Our target was UreE from Planococcus, an accessory protein that helps deliver nickel to urease. The site was a patch of beta strands and neighbouring loops, where isoleucines and a glycine lay among several positively charged side chains.

The target sequence was: MIIEEVIMNVEDMDKSEIDKRHIEKVYLESAYLVKRIQRVKTDHGNELGIRLKQARDLVAGDVLFMDDKNMIVVDVLSDDLIVISPRTIEEMGNIAHQLGNRHLPAQFEGNDMLVQYDYLVVALLEELGIPFRREDRKVKKAFRHIGHSHE

We began with this 91-residue minibinder: SNSPYALIESMMERLVELSPKTLKERLKQKGITLEEFKQALKQYYEDYKAEKEAEGDEESEEELEEMEDIYDWFMSVIEDAKEEEAKERAQ

The binder met the target mainly through its fourth helix. Binder Glu66, Asp69, Ile70 and Trp73 gathered around target Ile37, while the helix's aspartates paired with target Lys35 and Arg39. All the structures and binding outcomes here were computed, and none was measured. Each step made one substitution in the best design so far, which I'll call the parent.

The first step, V16A, in a binder loop, left predicted binding about the same. Val16 had rested against target Ile2, and alanine did so too. The two methyl groups it gave up apparently contributed little in this arrangement. The starting design remained the parent.

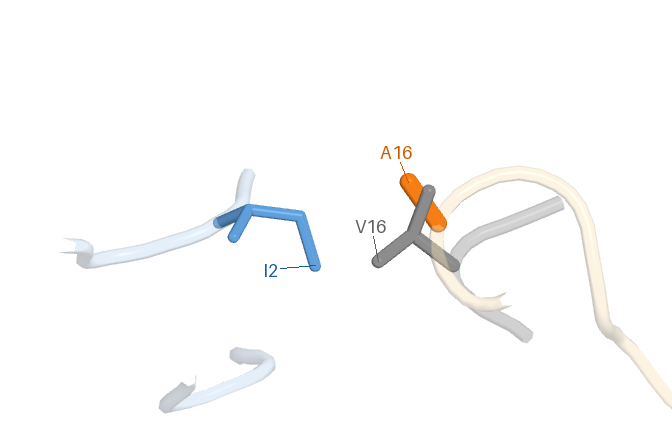
V16A is shown beside target Ile2, with the old side chain in gray, the new one in orange and the target in blue. Only one of the repeated predictions is pictured each time, with dashes for its possible hydrogen bonds; the discussion ignores those that don't recur across predictions.

Next came V77E, on the fourth helix, and a large predicted loss. Binder Val77 had lain against target Arg39, whereas the glutamate variant could not be placed on the target with confidence. An acid beside an arginine may sound attractive, but arginine also has a hydrocarbon stem, and valine may have been covering that. Without a reliable structure, this stayed a guess. We kept valine.

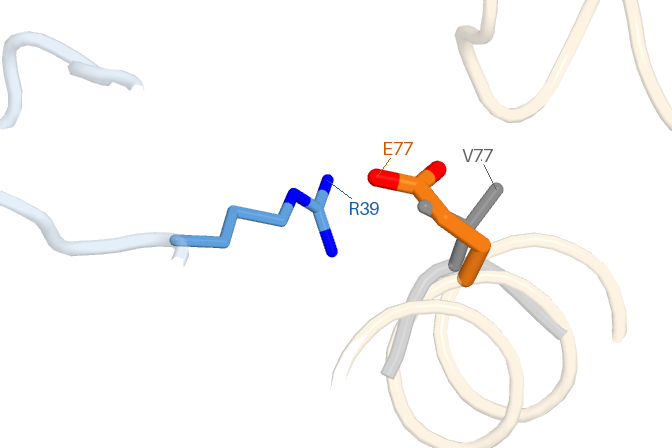
V77E is shown near target Arg39, with the variant laid onto the earlier design's pose.

One helical turn back, W73Y brought a large predicted gain. The binder's tryptophan had spread across target Ile2, Ile37, Gln38, Arg39 and Gly49. Tyrosine let go of Ile2 and held the rest. Meanwhile, binder Met12, in the first helix, gained a backbone hydrogen bond to target Arg51, and binder Val16 reached target Gly49. Because glycine has no side chain, it leaves a flat stretch of strand where a ring can lie. Plausibly, the smaller ring still covered that surface while letting neighbouring parts of the binder settle closer. This variant became the parent.

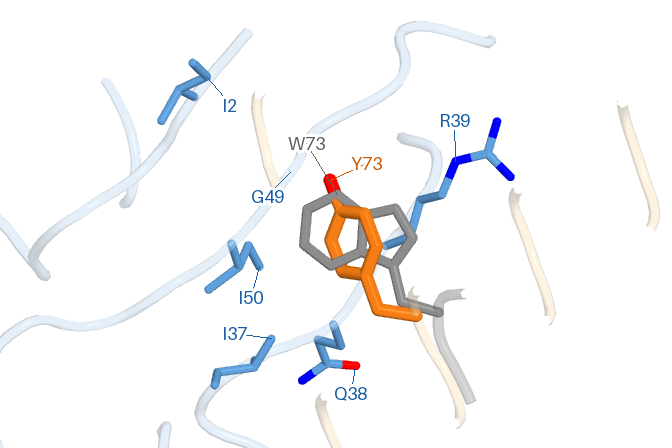
W73Y is shown among target Ile2, Ile37, Gln38, Arg39, Gly49 and Ile50.

Back in the loop, V16P gave a predicted loss. Valine had touched target Ile2 and Gly49, and proline kept both while adding Arg51, so the contacts alone did not explain the result. Proline restricts the backbone and removes its amide hydrogen, which may have strained the loop. The substitution was dropped.

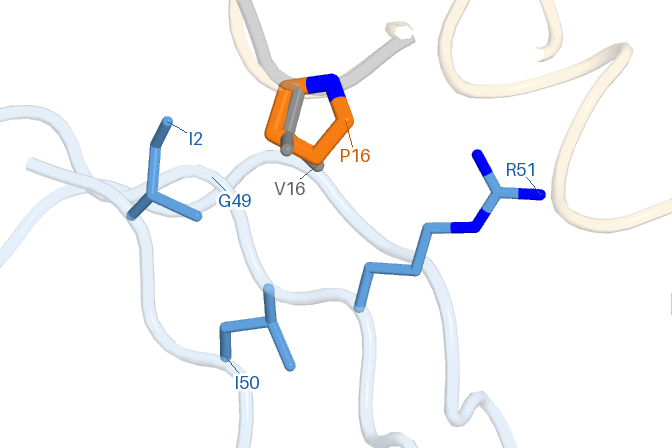
V16P is shown with target Ile2, Gly49, Ile50 and Arg51.

With V16Y, at the same position, the predicted loss was large. Where valine had fitted against target Ile2 and Gly49, the tyrosine variant had no dependable binding arrangement. Binder Tyr73 already lay over that glycine, and there may have been too little room for another ring. The parent stood.

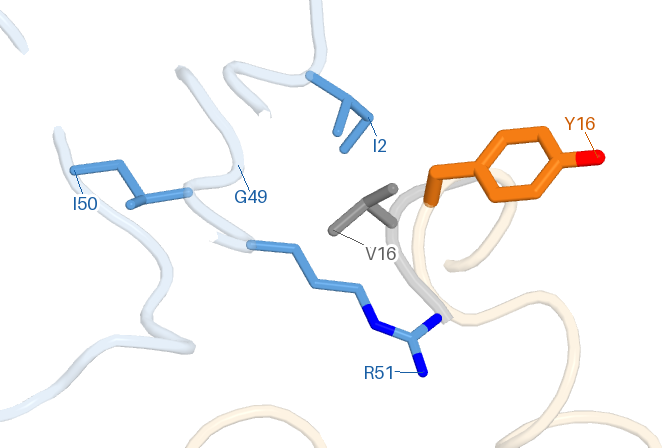
V16Y is shown alongside target Ile2, Gly49, Ile50 and Arg51.

We then came to V16L, which produced a predicted loss. Leucine retained valine's contacts with target Ile2 and Gly49 and extended to Arg51, but binder Tyr73 came away from target Ile37. My reading is that the longer side chain nudged the surrounding interface out of its earlier fit, even though it was hydrophobic like valine. Val16 stayed.

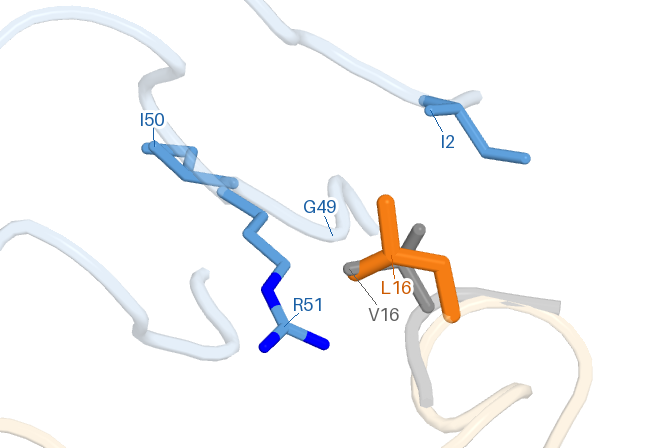
V16L is shown next to target Ile2, Gly49, Ile50 and Arg51.

E65Y, earlier along the fourth helix, made no appreciable difference to the prediction. Binder Glu65 had hydrogen-bonded to target His148 in the starting design, but in this parent it only grazed that residue, and tyrosine did no more. Exchanging a charge for an aromatic ring with so little effect suggested a position on the fringe of the interface. We retained glutamate.

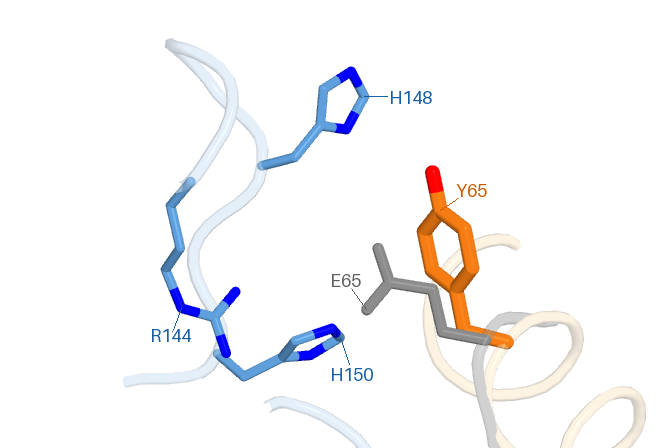
E65Y is shown with target Arg144, His148 and His150.

The next step, L15V, shortened a loop side chain and yielded a predicted gain. Leucine and valine alike only brushed target Ile37 and Arg51, and the differences appeared elsewhere. Binder Val16 now leaned on target Arg51, binder Glu66 formed a salt bridge with that arginine, and binder Asp69 gained a hydrogen bond to the backbone of target Ile37. Binder Tyr73, however, lost its contact with Ile37. The compact valine probably helped by making room for its neighbours to engage. L15V was carried forward with W73Y as the new parent.

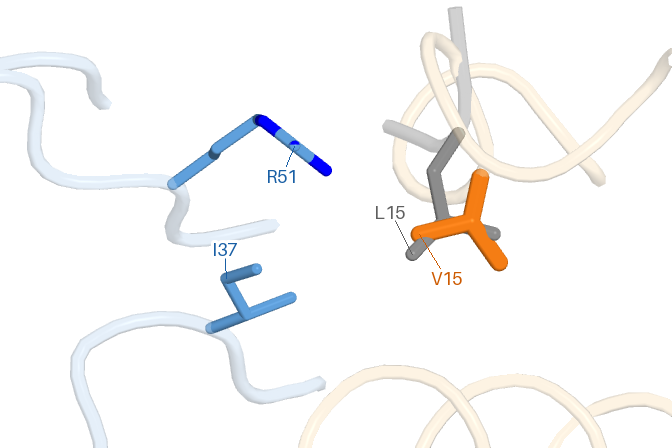
L15V is shown beside target Ile37 and Arg51.

Changing that residue again, with V15M, caused a large predicted loss. Methionine pressed against target Ile37 and Arg51, which valine had scarcely reached, and binder Ser76 added packing against target Arg39. Yet binder Asp69 lost its hydrogen bonds to the backbone of target Arg36 and Ile37. The longer side chain may have acted as a wedge, adding surface contact at the expense of well-placed polar bonds. We stayed with valine.

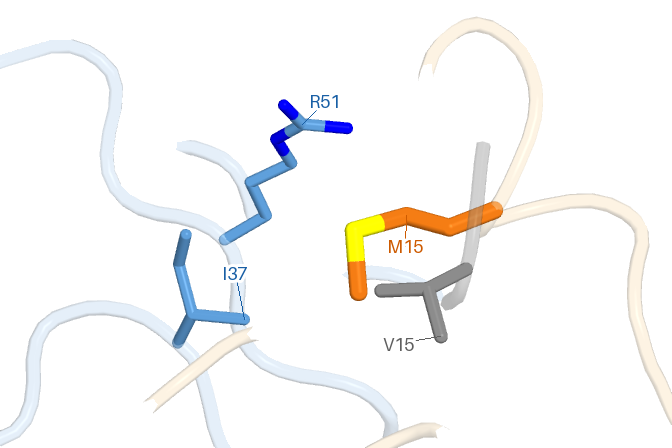
V15M is shown near target Ile37 and Arg51.

For V15W, the outcome was a large predicted loss. Valine's light touch on target Ile37 and Arg51 gave way to a complex too uncertain to interpret. Leucine, methionine and tryptophan had now all fared worse than valine here, consistent with a tight space that suited a short side chain. The parent was unchanged.

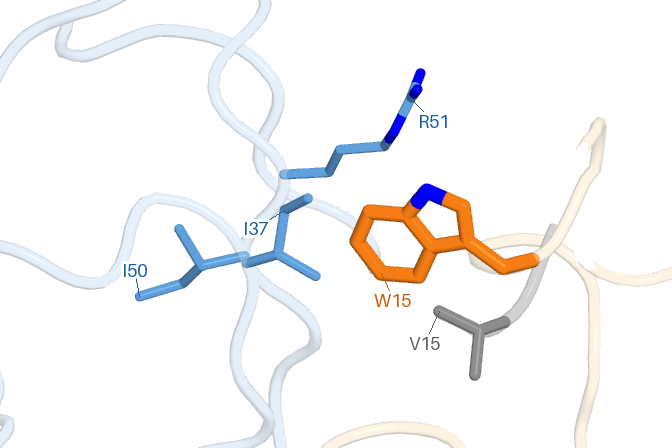
V15W is shown with target Ile37, Ile50 and Arg51.

Further along the fourth helix, D80Q led to a large predicted loss. Binder Asp80 had formed a salt bridge with target Arg39 while sitting near the similarly charged target Glu47. Neutral glutamine removed that possible repulsion, but made no lasting contact with the target. The interface also shifted: binder Glu66 lost its packing on target Ile37, and binder Asp69 its hydrogen bond to that residue's backbone. Binder Tyr73 traded target Gly49 for Ile37, and binder Val16 gained a backbone hydrogen bond to target Arg39. The salt bridge seemed to have helped hold the helix in register, and Asp80 was kept.

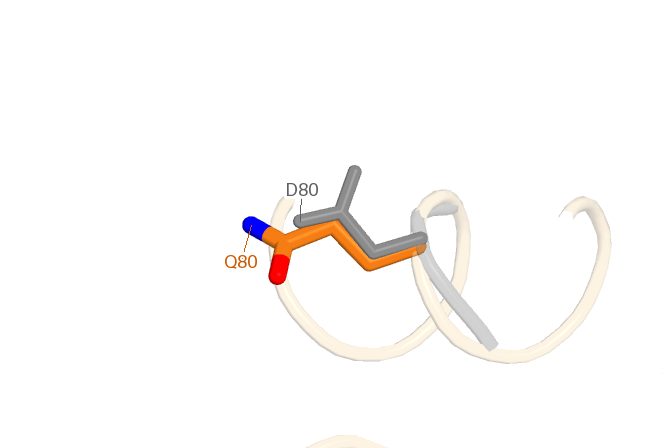
D80Q is shown with the old binder laid onto the new pose and no target residue close enough to be drawn.

At the centre of the interface, Y73E resulted in a large predicted loss. Tyrosine had covered target Gln38, Arg39 and Gly49. Glutamate stayed against Gln38 and hydrogen-bonded to the backbone of Arg39, but left the glycine. Binder Val16 moved from target Arg51 to Gln38, binder Ser76 lost its backbone hydrogen bond to target Arg39, and binder Val77 slipped off that arginine. New backbone hydrogen bonds, from binder Leu18 to target Arg39 and binder Glu62 to target Arg36, evidently did not compensate. A flexible acid was probably a poor replacement for a broad ring, and tyrosine remained.

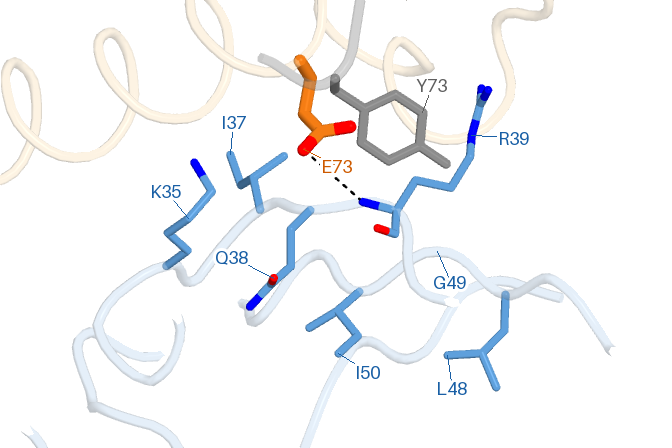
Y73E is shown among target Lys35, Ile37, Gln38, Arg39, Leu48, Gly49 and Ile50.

Then V16A came round again, on the current parent, and gave a predicted loss. By now, binder Val16 touched target Ile2, Gly49 and Arg51, of which alanine reached only Gly49. Remember that the same substitution had been neutral when valine touched Ile2 alone. The position seemed to have grown in importance as the interface closed around it, so its earlier tolerance no longer held. We kept valine.

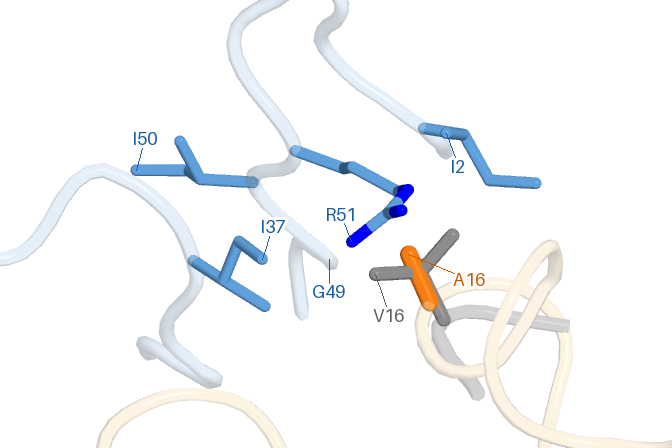
V16A is shown with target Ile2, Ile37, Gly49, Ile50 and Arg51.

S76W, on the fourth helix, incurred a large predicted loss. Binder Ser76 had hydrogen-bonded to target Arg39 through both its backbone and its side chain, whereas tryptophan simply lay against the arginine. Binder Tyr73 also lost target Gly49, binder Val77 lost target Arg39, and binder Asp80 was no longer near target Glu47. The bulky ring likely pushed this stretch of helix out of place, costing more than any relief from charge repulsion could repay. Serine stayed.

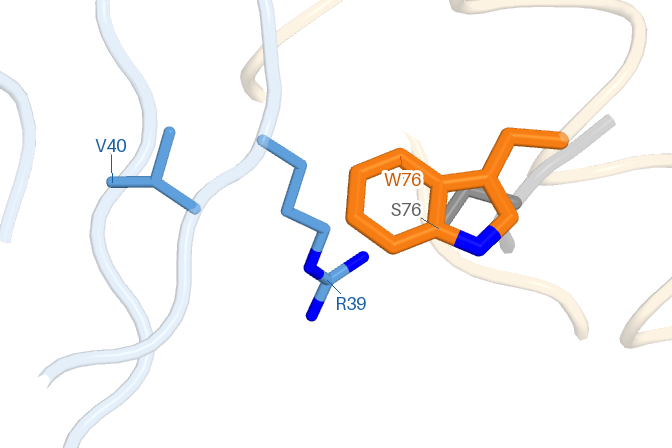
S76W is shown beside target Arg39 and Val40.

After that came Y73H, and predicted binding suffered a large loss. Tyrosine had rested on target Gln38, Arg39 and Gly49, but with histidine no trustworthy placement of the binder emerged. Being aromatic was apparently not enough. Histidine may have been too small or too polar for this surface, just as tryptophan may have been too wide. The parent kept Tyr73.

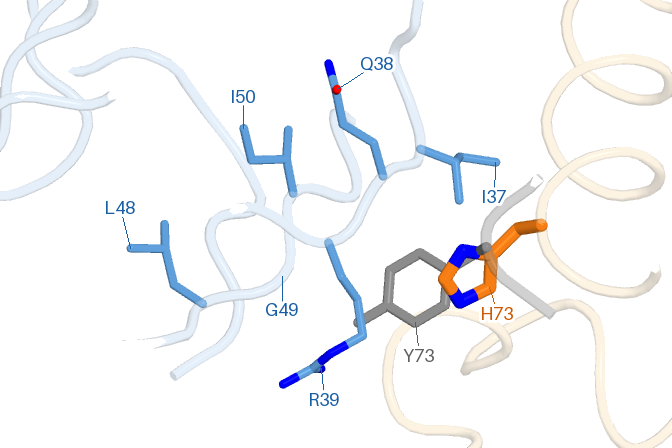
Y73H is shown with target Ile37, Gln38, Arg39, Leu48, Gly49 and Ile50.

One residue away, D72I registered a predicted loss. The binder's aspartate had made a salt bridge with target Lys35, which isoleucine hardly met. Binder Asp69 also lost its hydrogen bonds to the backbone of target Arg36 and Ile37. A hydrophobic side chain cannot answer a lysine's charge, and the ion pair may have steadied the nearby hydrogen bonds as well. Aspartate was retained.

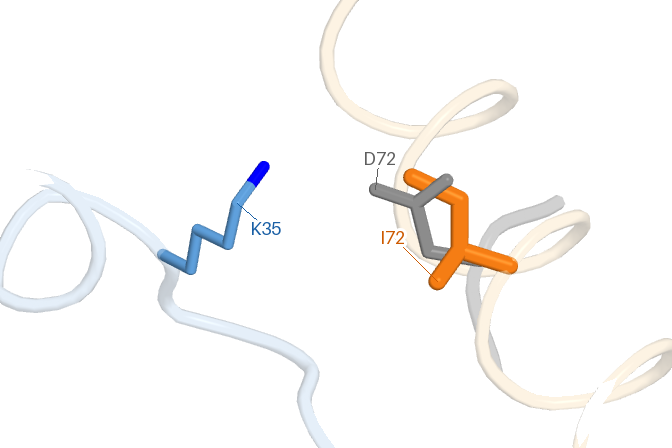
D72I is shown next to target Lys35.

Near the start of the fourth helix, E58F left the prediction essentially level. Binder Glu58 had no persistent partner on the target, while phenylalanine reached target His150. Binder Asp80 also ceased to lie close to target Glu47. Neither change translated into a benefit, perhaps in part because His150 sat almost at the end of the target chain, where a contact may offer little restraint. The substitution was not carried forward.

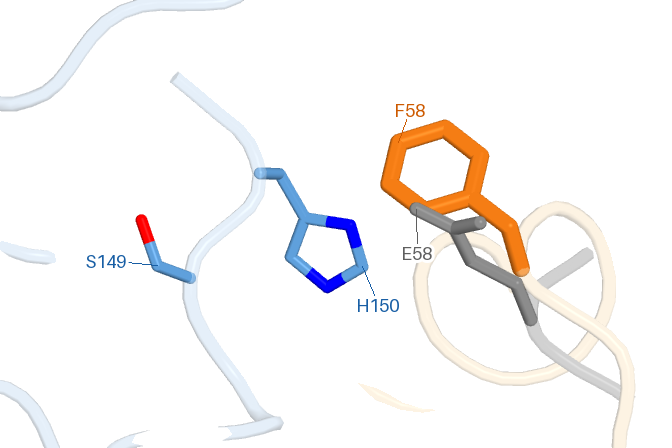
E58F is shown near target Ser149 and His150.

The best design overall therefore carried W73Y and L15V. It showed a large predicted gain over the starting design, and its interface was modelled with confidence.

Its sequence was: SNSPYALIESMMERVVELSPKTLKERLKQKGITLEEFKQALKQYYEDYKAEKEAEGDEESEEELEEMEDIYDYFMSVIEDAKEEEAKERAQ

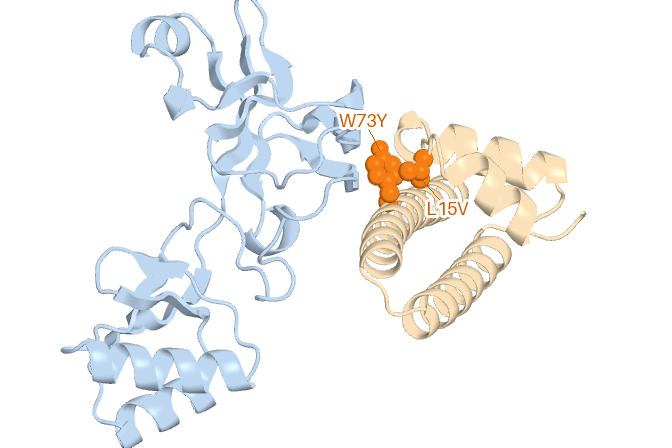
The whole final complex is shown with the target in pale blue, the binder in pale orange and the side chains that differ from the start as orange spheres.

So what did this target want from a binder? At the centre, the predictions favored tyrosine at binder position 73, lying across target Gln38, Arg39 and Gly49, over tryptophan, histidine or glutamate. In the binder's loop they favored valines, one at position 15 that seemed to leave its neighbours room, and one at position 16 that met target Ile2, Gly49 and Arg51.

Around that centre, the preferred design matched the target's positive charges with acids: binder Asp69 and Asp72 for target Lys35, binder Asp80 for target Arg39, and binder Glu66 for target Arg51. Arg39 was also best served by the binder's small, hydrogen-bonding Ser76 and nonpolar Val77. Binder Asp69 held the target backbone and binder Ile70 lay on target Ile37, although these two, like Glu66, were never varied, so their importance was inferred from contacts alone.

The things to avoid, by these predictions, were longer or bulkier side chains at binder positions 15, 16 and 76, proline or alanine at 16, an acid at 77, and removal of the acids at 72 and 80. Aromatic rings at the outlying positions 58 and 65 offered no advantage. Above all, the predictions favored side chains sized to let the rest of the interface fit, even when a larger one touched more of the target.